Biochemist: Which surface of this bacterial cytotoxin does the nanobody cover? Here are the sequences.

Target: MPKIEFSEHFLKLYDRLPAVIQDKVRKQIRLLAENPHHPSLQTKPIQGARGIYEARVDQNYRMTYERREDDTLLLRVVAQHDQAIKNP

Starting nanobody: QVQLVESGGGMVQPGGSLRLSCAASGFTFSNYFMSWVRRAPGKGPEWVSDIMQTGRFTWYADSVKGRFTISRDNAKNTLYLQMNSLKPEDTALYYCARNAERYFFVIDHWGQGTQVTVSS

The predicted pose of the binder on its target:
């Protein structure tokens, strides 16, 4: 199972999310920690950002994370889809 | 030595409240995700709640969401579980649990548990 870290930027973005989205983000973080390949996460690499991946929060929201060599997943961004992919 | 000592259990009527505490010692408490896990009579362990090292993020099982609140005081090395609107189904032995450093839901140490009994 991977180690989980949170960037300060991720925490700032999370704080600004609607409460219902915050609930979904917390659920998806737990799934990511248990199994990064869980189907509901729909994880995939972000084109043009080596080592950075996206995971689905819901229809409109995504979170991004970096896979590090020490088996750590660093959560970087959570935002609406286009924003999360544009600045991952 | 890592020690986790739970307290605050007891008997309460349905709809009542209890606050569990867990005193931690023998490790740097603020470095670890912490969990509450419960074991009802005749059942295996059931995860209840997790909390991040700083207290910033919390997670709850669906069965307790909206009724239970996990918290921590890193200055006092203490984990808490506020339990409101208690139901007979919440009757269980409640364990404080430490997760392996930088992991969550990878428990490496347990307390002895404190009994919560909800009945009329």
């Amino acid at each position: 199972m991977p180690k989980i870290e949170f960037s300060e930027h991720f925490l700032k973005l999370y704080d600004r999310l609607p409460a219902v989205i915050q609930d979904k983000v917390r659920k998806q973080i737990r799934l990511l920690a248990e199994n990064p390949h869980h189907p509901s996460l729909q994880t995939k690499p972000i084109q043009g950002a080596r080592g950075i991946y996206e995971a689905r929060v819901d229809q409109n929201y995504r979170m991004t994370y970096e896979r590090r060599e020490d088996d750590t997943l660093l959560l970087r961004v959570v935002a609406q889809h286009d924003q999360a992919i544009k600045n991952p | 030595q890592v020690q986790l000592v739970e307290s605050g259990g007891g008997m309460v009527q349905p709809g009542g409240s209890l606050r569990l505490s867990c005193a931690a010692s023998g490790f740097t408490f603020s470095n670890y995700f912490m969990s509450w896990v419960r074991r009802a009579p005749g059942k295996g362990p059931e995860w209840v709640s997790d909390i991040m090292q700083t207290g910033r993020f919390t997670w709850y099982a669906d069965s307790v969401k909206g009724r239970f609140t996990i918290s921590r005081d890193n200055a006092k090395n203490t984990l808490y579980l506020q339990m409101n609107s208690l139901k007979p189904e919440d009757t269980a032995l409640y364990y404080c649990a430490r997760n392996a450093e930088r992991y969550f839901f990878v428990i490496d140490h347990w307390g002895q548990g404190t009994q919560v009994t909800v009945s009329s």

Structural biologist: It covers the target's N-terminal strand and neighbouring helices, where a hydrophobic patch around Phe6, Leu11 and Ile29 lies among charged residues. All structures and binding effects here are computed, and however plausible, none is measured. Nanobody numbering is sequential along the chain.

Biochemist: The first step is Thr58→Asp in the binder's CDR2, where threonine only grazes target Arg26. What happens?

Structural biologist: Predicted binding is about the same, so threonine stays. Aspartate forms a salt bridge with Arg26, whose benefit may be offset by the cost of shedding water.

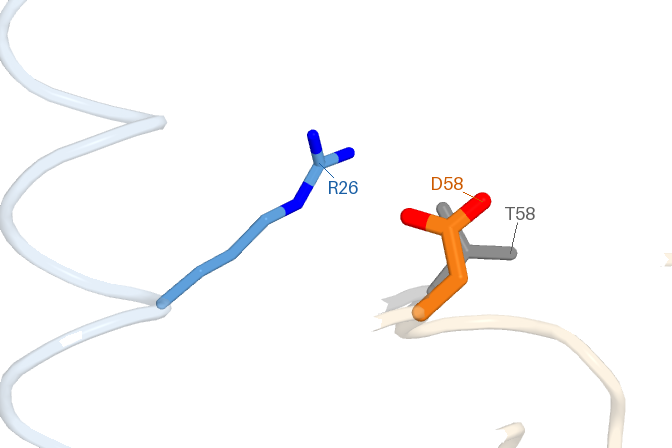
Thr58→Asp beside target Arg26, with the old side chain gray, the new one orange and the target blue. Dashes in these pictures mark polar contacts in a single prediction; a bond that most other predictions lack is treated as absent in the text.

Biochemist: What about Arg56→Met? The arginine forms a salt bridge with target Asp15.

Structural biologist: That mutation is predicted to weaken binding. Methionine cannot be placed reliably, so losing the charge pair is only a plausible explanation.

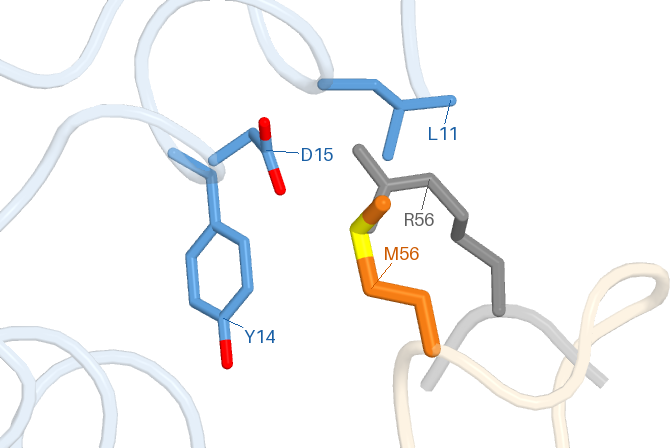
Arg56→Met with target Leu11, Tyr14 and Asp15.

Biochemist: In CDR3, Arg102 pairs with target Glu5 and Asp70, lies against the like-charged Lys3, and hydrogen-bonds to Ile4, backbone to backbone. How does Arg102→Lys fare?

Structural biologist: It leaves predicted binding essentially unchanged and isn't kept. Lysine retains the Ile4 bond and Glu5 bridge. Losing Asp70 may balance the relief of leaving Lys3.

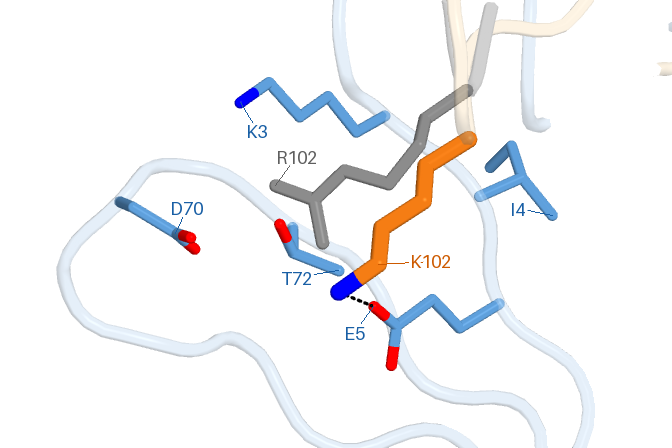
Arg102→Lys with target Lys3, Ile4, Glu5 and Asp70.

Biochemist: And Phe57→Pro? That CDR2 ring rests on target Phe6, Phe10, Leu11, Tyr14 and Ile29.

Structural biologist: Little change in binding is predicted, so the start remains the running best. Proline touches Phe6, Leu11 and Tyr14, but the pose shifts. Binder Trp47 and Asp50 move from target Arg30 to Arg26, and binder Trp59 loses its hydrogen bond. Gains and losses may cancel.

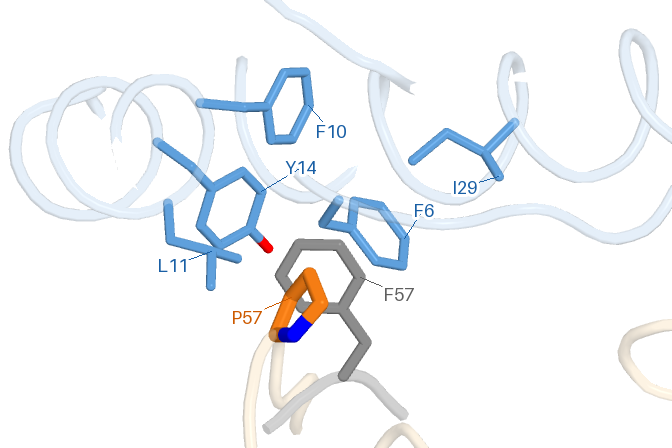
Phe57→Pro with target Phe6, Phe10, Leu11, Tyr14 and Ile29.

Biochemist: What does Phe57→Ile do on that same patch?

Structural biologist: It is predicted to boost binding greatly, and becomes the running best. Isoleucine contacts target Phe6, Leu11, Tyr14 and Arg26. Binder Arg56 gains a bridge to target Glu8 and contact with Leu11, while binder Trp59 reaches target Ile29. A compact, branched side chain probably lets its neighbours settle closer.

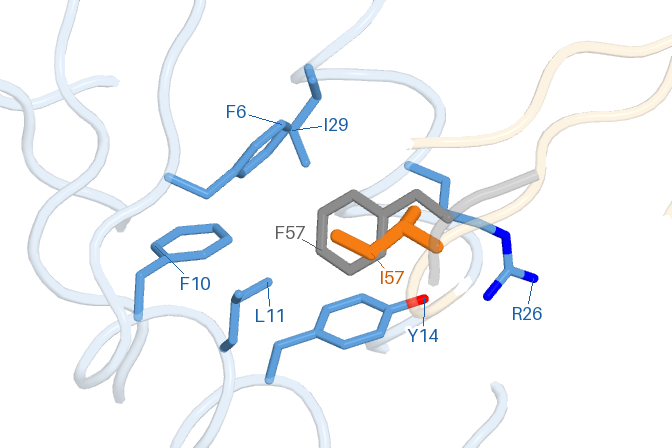
Phe57→Ile with target Phe6, Leu11, Tyr14 and Arg26.

Biochemist: Arg102→Gly removes the side chain that touches target Lys3 and pairs with Glu5 and Asp70. What follows?

Structural biologist: This step is predicted to strengthen binding, so Gly102 joins Ile57 in the running best. Only the backbone bond to target Ile4 remains. Backbone freedom and less repulsion from Lys3 may outweigh the lost salt bridges.

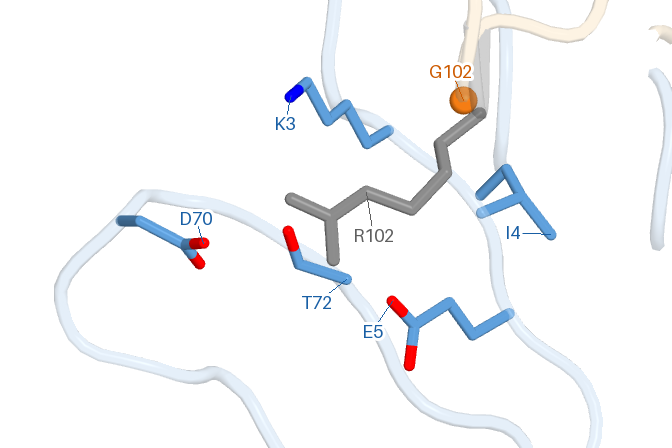
Arg102→Gly with target Lys3, Ile4, Glu5 and Asp70.

Biochemist: Trp59 in CDR2 lies against target Arg26, Ile29 and Arg30, and hydrogen-bonds to the Arg26 backbone. What about Trp59→Met?

Structural biologist: It is predicted to diminish binding sharply. Methionine keeps Ile29 and Arg30 but loses Arg26, hydrogen bond included, and binder Phe104 leaves target Arg30. The indole's broad face and NH donor probably both matter.

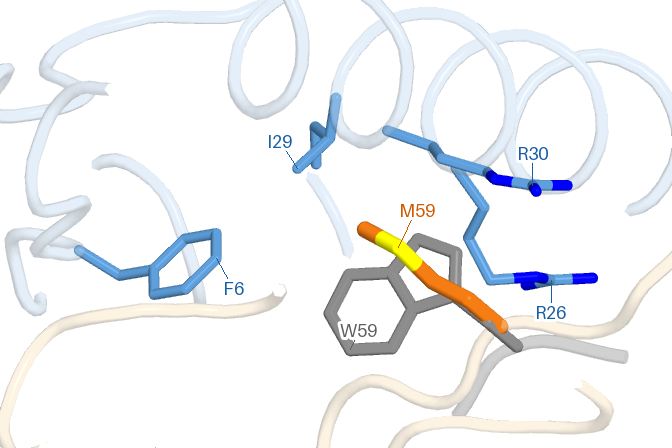
Trp59→Met with target Phe6, Arg26, Ile29 and Arg30.

Biochemist: And Gly102→Asp, where glycine makes just the backbone bond to target Ile4?

Structural biologist: Aspartate is predicted to weaken binding greatly. It loses that bond and scarcely reaches target Lys3, while binder Tyr103 loses target Pro2. Repulsion from the target's Glu5 and Asp70 may displace the loop.

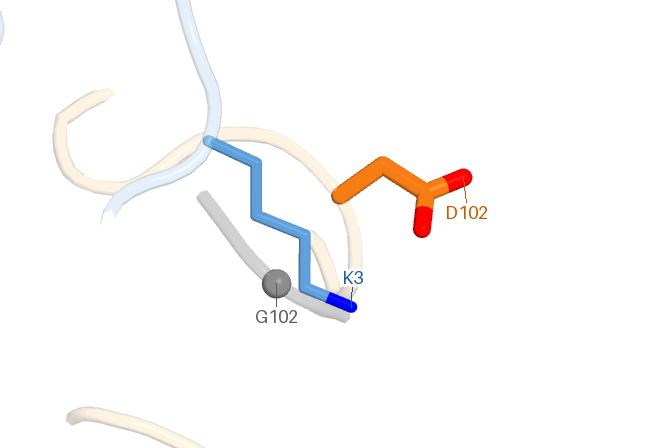
Gly102→Asp with target Lys3.

Biochemist: Phe105 in CDR3 contacts target Met1, Arg30 and Glu34. How does Phe105→Pro compare?

Structural biologist: The mutation is predicted to diminish binding. Proline touches the same residues, but binder Tyr103 loses target Pro2, suggesting that a constrained backbone disturbs the loop.

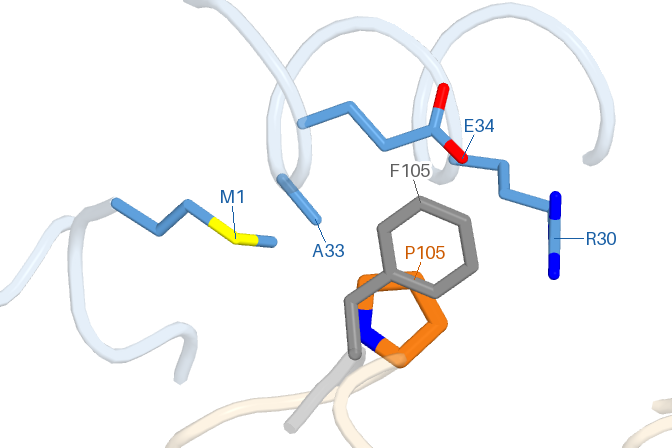
Phe105→Pro with target Met1, Arg30, Ala33 and Glu34.

Biochemist: What about Ile57→Phe, now that Gly102 is present? Isoleucine sits against target Phe6, Leu11, Tyr14 and Arg26.

Structural biologist: Restoring the ring is predicted to weaken binding substantially. It trades Arg26 for target Phe10. Binder Phe33, Met52 and Arg56 lose their respective contacts with target Phe6, Leu11 and Glu8, as though the ring holds them away.

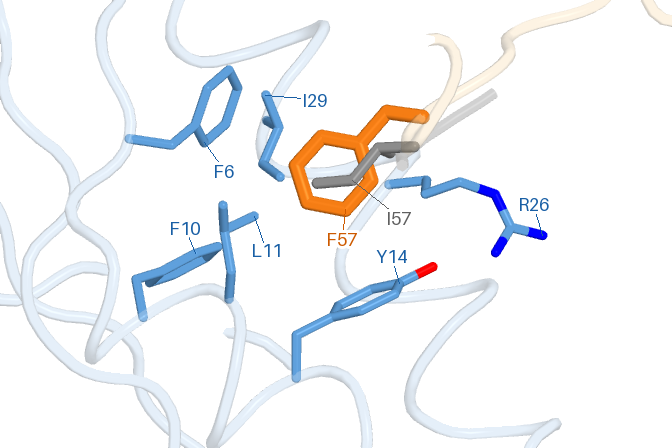
Ile57→Phe with target Phe6, Phe10, Leu11, Tyr14 and Arg26.

Biochemist: And Ile57→Met, starting from those same isoleucine contacts?

Structural biologist: Methionine is predicted to diminish binding, so isoleucine stays. It keeps target Phe6 and Tyr14 and reaches Phe10 and Ile29, but gives up Leu11 and Arg26. Shape seems to matter beyond hydrophobicity.

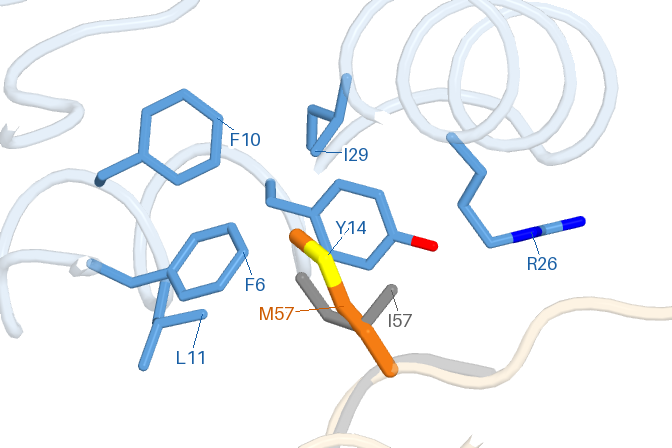
Ile57→Met with target Phe6, Phe10, Leu11, Tyr14, Arg26 and Ile29.

Biochemist: Tyr103 in CDR3 rests on target Pro2 and Lys3. What does Tyr103→Trp do?

Structural biologist: It is predicted to weaken binding. Tryptophan keeps Lys3 but exchanges Pro2 for target Met1, so the larger ring may sit less snugly.

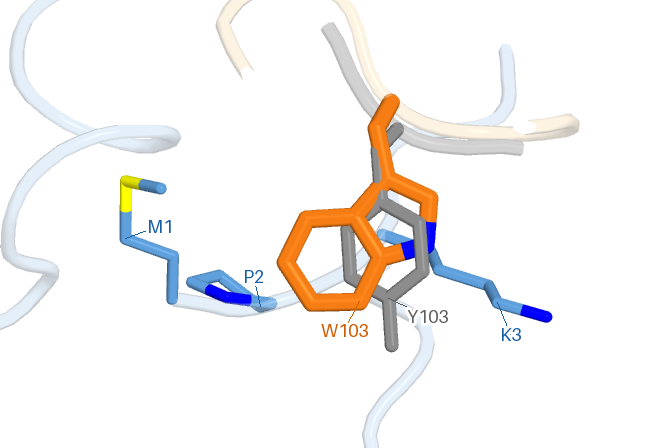
Tyr103→Trp with target Met1, Pro2 and Lys3.

Biochemist: How about Gly102→Glu, at the backbone link to target Ile4?

Structural biologist: This step is predicted to diminish binding severely. The link disappears, and glutamate only brushes target Pro2 and Lys3. Binder Phe104 gains target Ile4, but binder Tyr103 and Phe105 lose target Pro2 and Met1, respectively. As with aspartate, negative charge probably unsettles the loop.

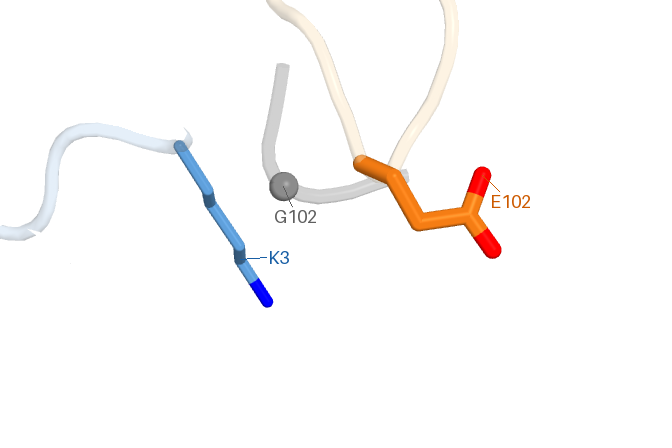
Gly102→Glu with target Lys3.

Biochemist: And Thr58→Val, where threonine hardly meets target Arg26?

Structural biologist: Predicted binding holds about level, and threonine stays. Valine is similarly peripheral, which suggests the hydroxyl contributes little.

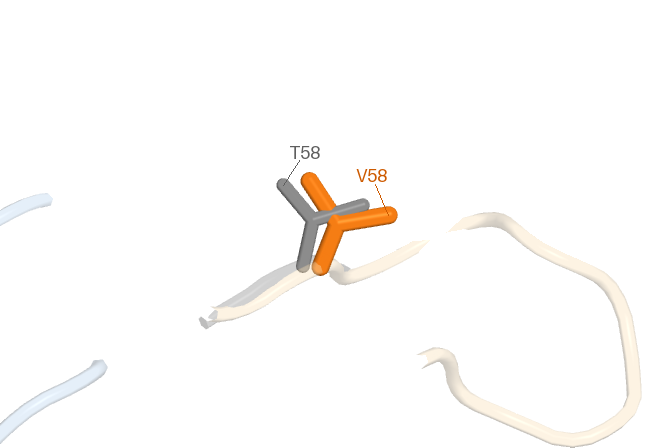
Thr58→Val, with no target residue near enough to be drawn.

Biochemist: Glu101 in CDR3 just skims target Lys3. What comes of Glu101→Gln?

Structural biologist: No appreciable change in binding is predicted, so the running best stands. Glutamine also makes only marginal contact with Lys3, probably too little for the charge to matter.

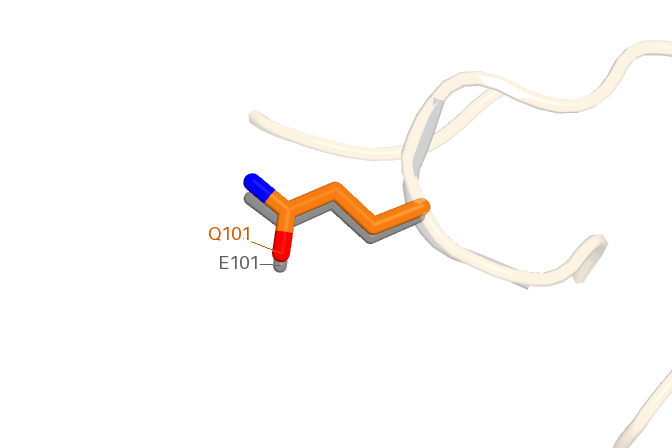
Glu101→Gln, with no target residue near enough to be drawn.

Biochemist: Phe104 in CDR3 lies against target Arg30 and Ala33. What about Phe104→Trp?

Structural biologist: Tryptophan is predicted to weaken binding greatly. It keeps both contacts and adds target Ile29, so the contacts don't explain the result. Its bulk may be hard to accommodate against the helix.

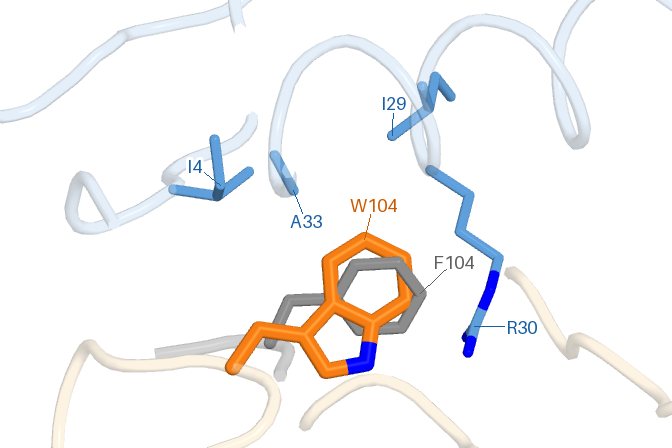
Phe104→Trp with target Ile4, Ile29, Arg30 and Ala33.

Biochemist: What does Gly102→Met do where glycine bonds to the backbone of target Ile4?

Structural biologist: It is predicted to diminish binding. Methionine preserves the bond and adds contact with target Lys3 and Glu5. Since even an uncharged side chain falls short, glycine's advantage may lie in its flexibility or small size.

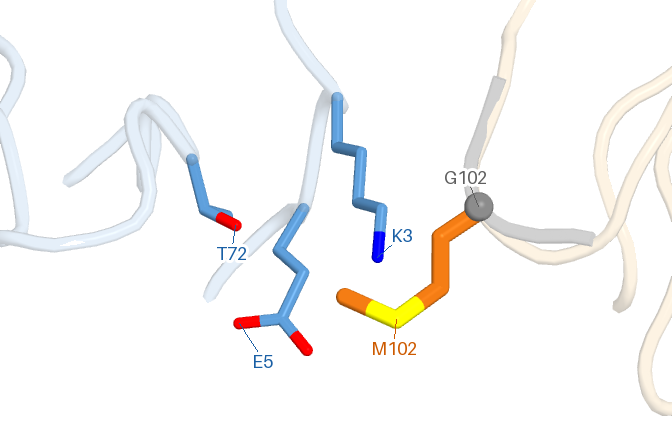
Gly102→Met with target Lys3, Glu5 and Thr72.

Biochemist: And Phe104→Leu, replacing the ring against target Arg30 and Ala33?

Structural biologist: Leucine is predicted to boost binding and is carried forward. It touches the same residues, so contacts alone give no reason. Taken with tryptophan's result, it suggests that a smaller side chain fits more easily.

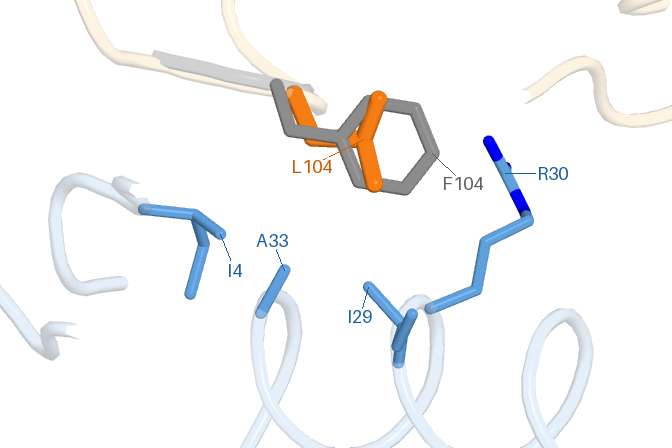
Phe104→Leu with target Ile4, Ile29, Arg30 and Ala33.

Biochemist: Which design comes out best overall?

Structural biologist: The one carrying Phe57→Ile/Arg102→Gly/Phe104→Leu. Together, these mutations are predicted to strengthen binding greatly over the start, and the interface is modelled with confidence.

Its sequence is: QVQLVESGGGMVQPGGSLRLSCAASGFTFSNYFMSWVRRAPGKGPEWVSDIMQTGRITWYADSVKGRFTISRDNAKNTLYLQMNSLKPEDTALYYCARNAEGYLFVIDHWGQGTQVTVSS

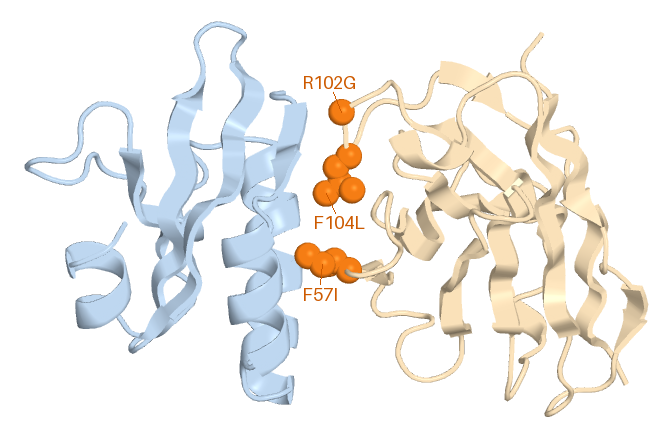
The whole final complex, with the target pale blue, the binder pale orange, and binder Ile57, Gly102 and Leu104 as orange spheres.

Biochemist: So what does this target want from a binder?

Structural biologist: In CDR2, the predictions favor branched, hydrophobic Ile57 on the target's Phe6, Leu11 and Tyr14 patch, Trp59 bonding to the backbone of target Arg26, and positive Arg56 facing target Glu8 and Asp15. Binder Asp50 and Lys65 also pair with target Arg30 and Asp23, respectively, though no step tests them.

In CDR3, they favor Gly102 for the backbone bond to target Ile4, Tyr103 against target Pro2 and Lys3, and medium-sized Leu104 beside Phe105 on the helix bearing target Arg30. Binder positions 58 and 101 seem indifferent to the mutations tried.

They disfavor acidic residues at binder position 102, phenylalanine at 57, methionine at 56, 57, 59 or 102, tryptophan at 103 or 104, and proline at 105. On this surface, predicted binding appears to depend more on close fit and preserved hydrogen bonds to the target's backbone than on added bulk or extra contacts.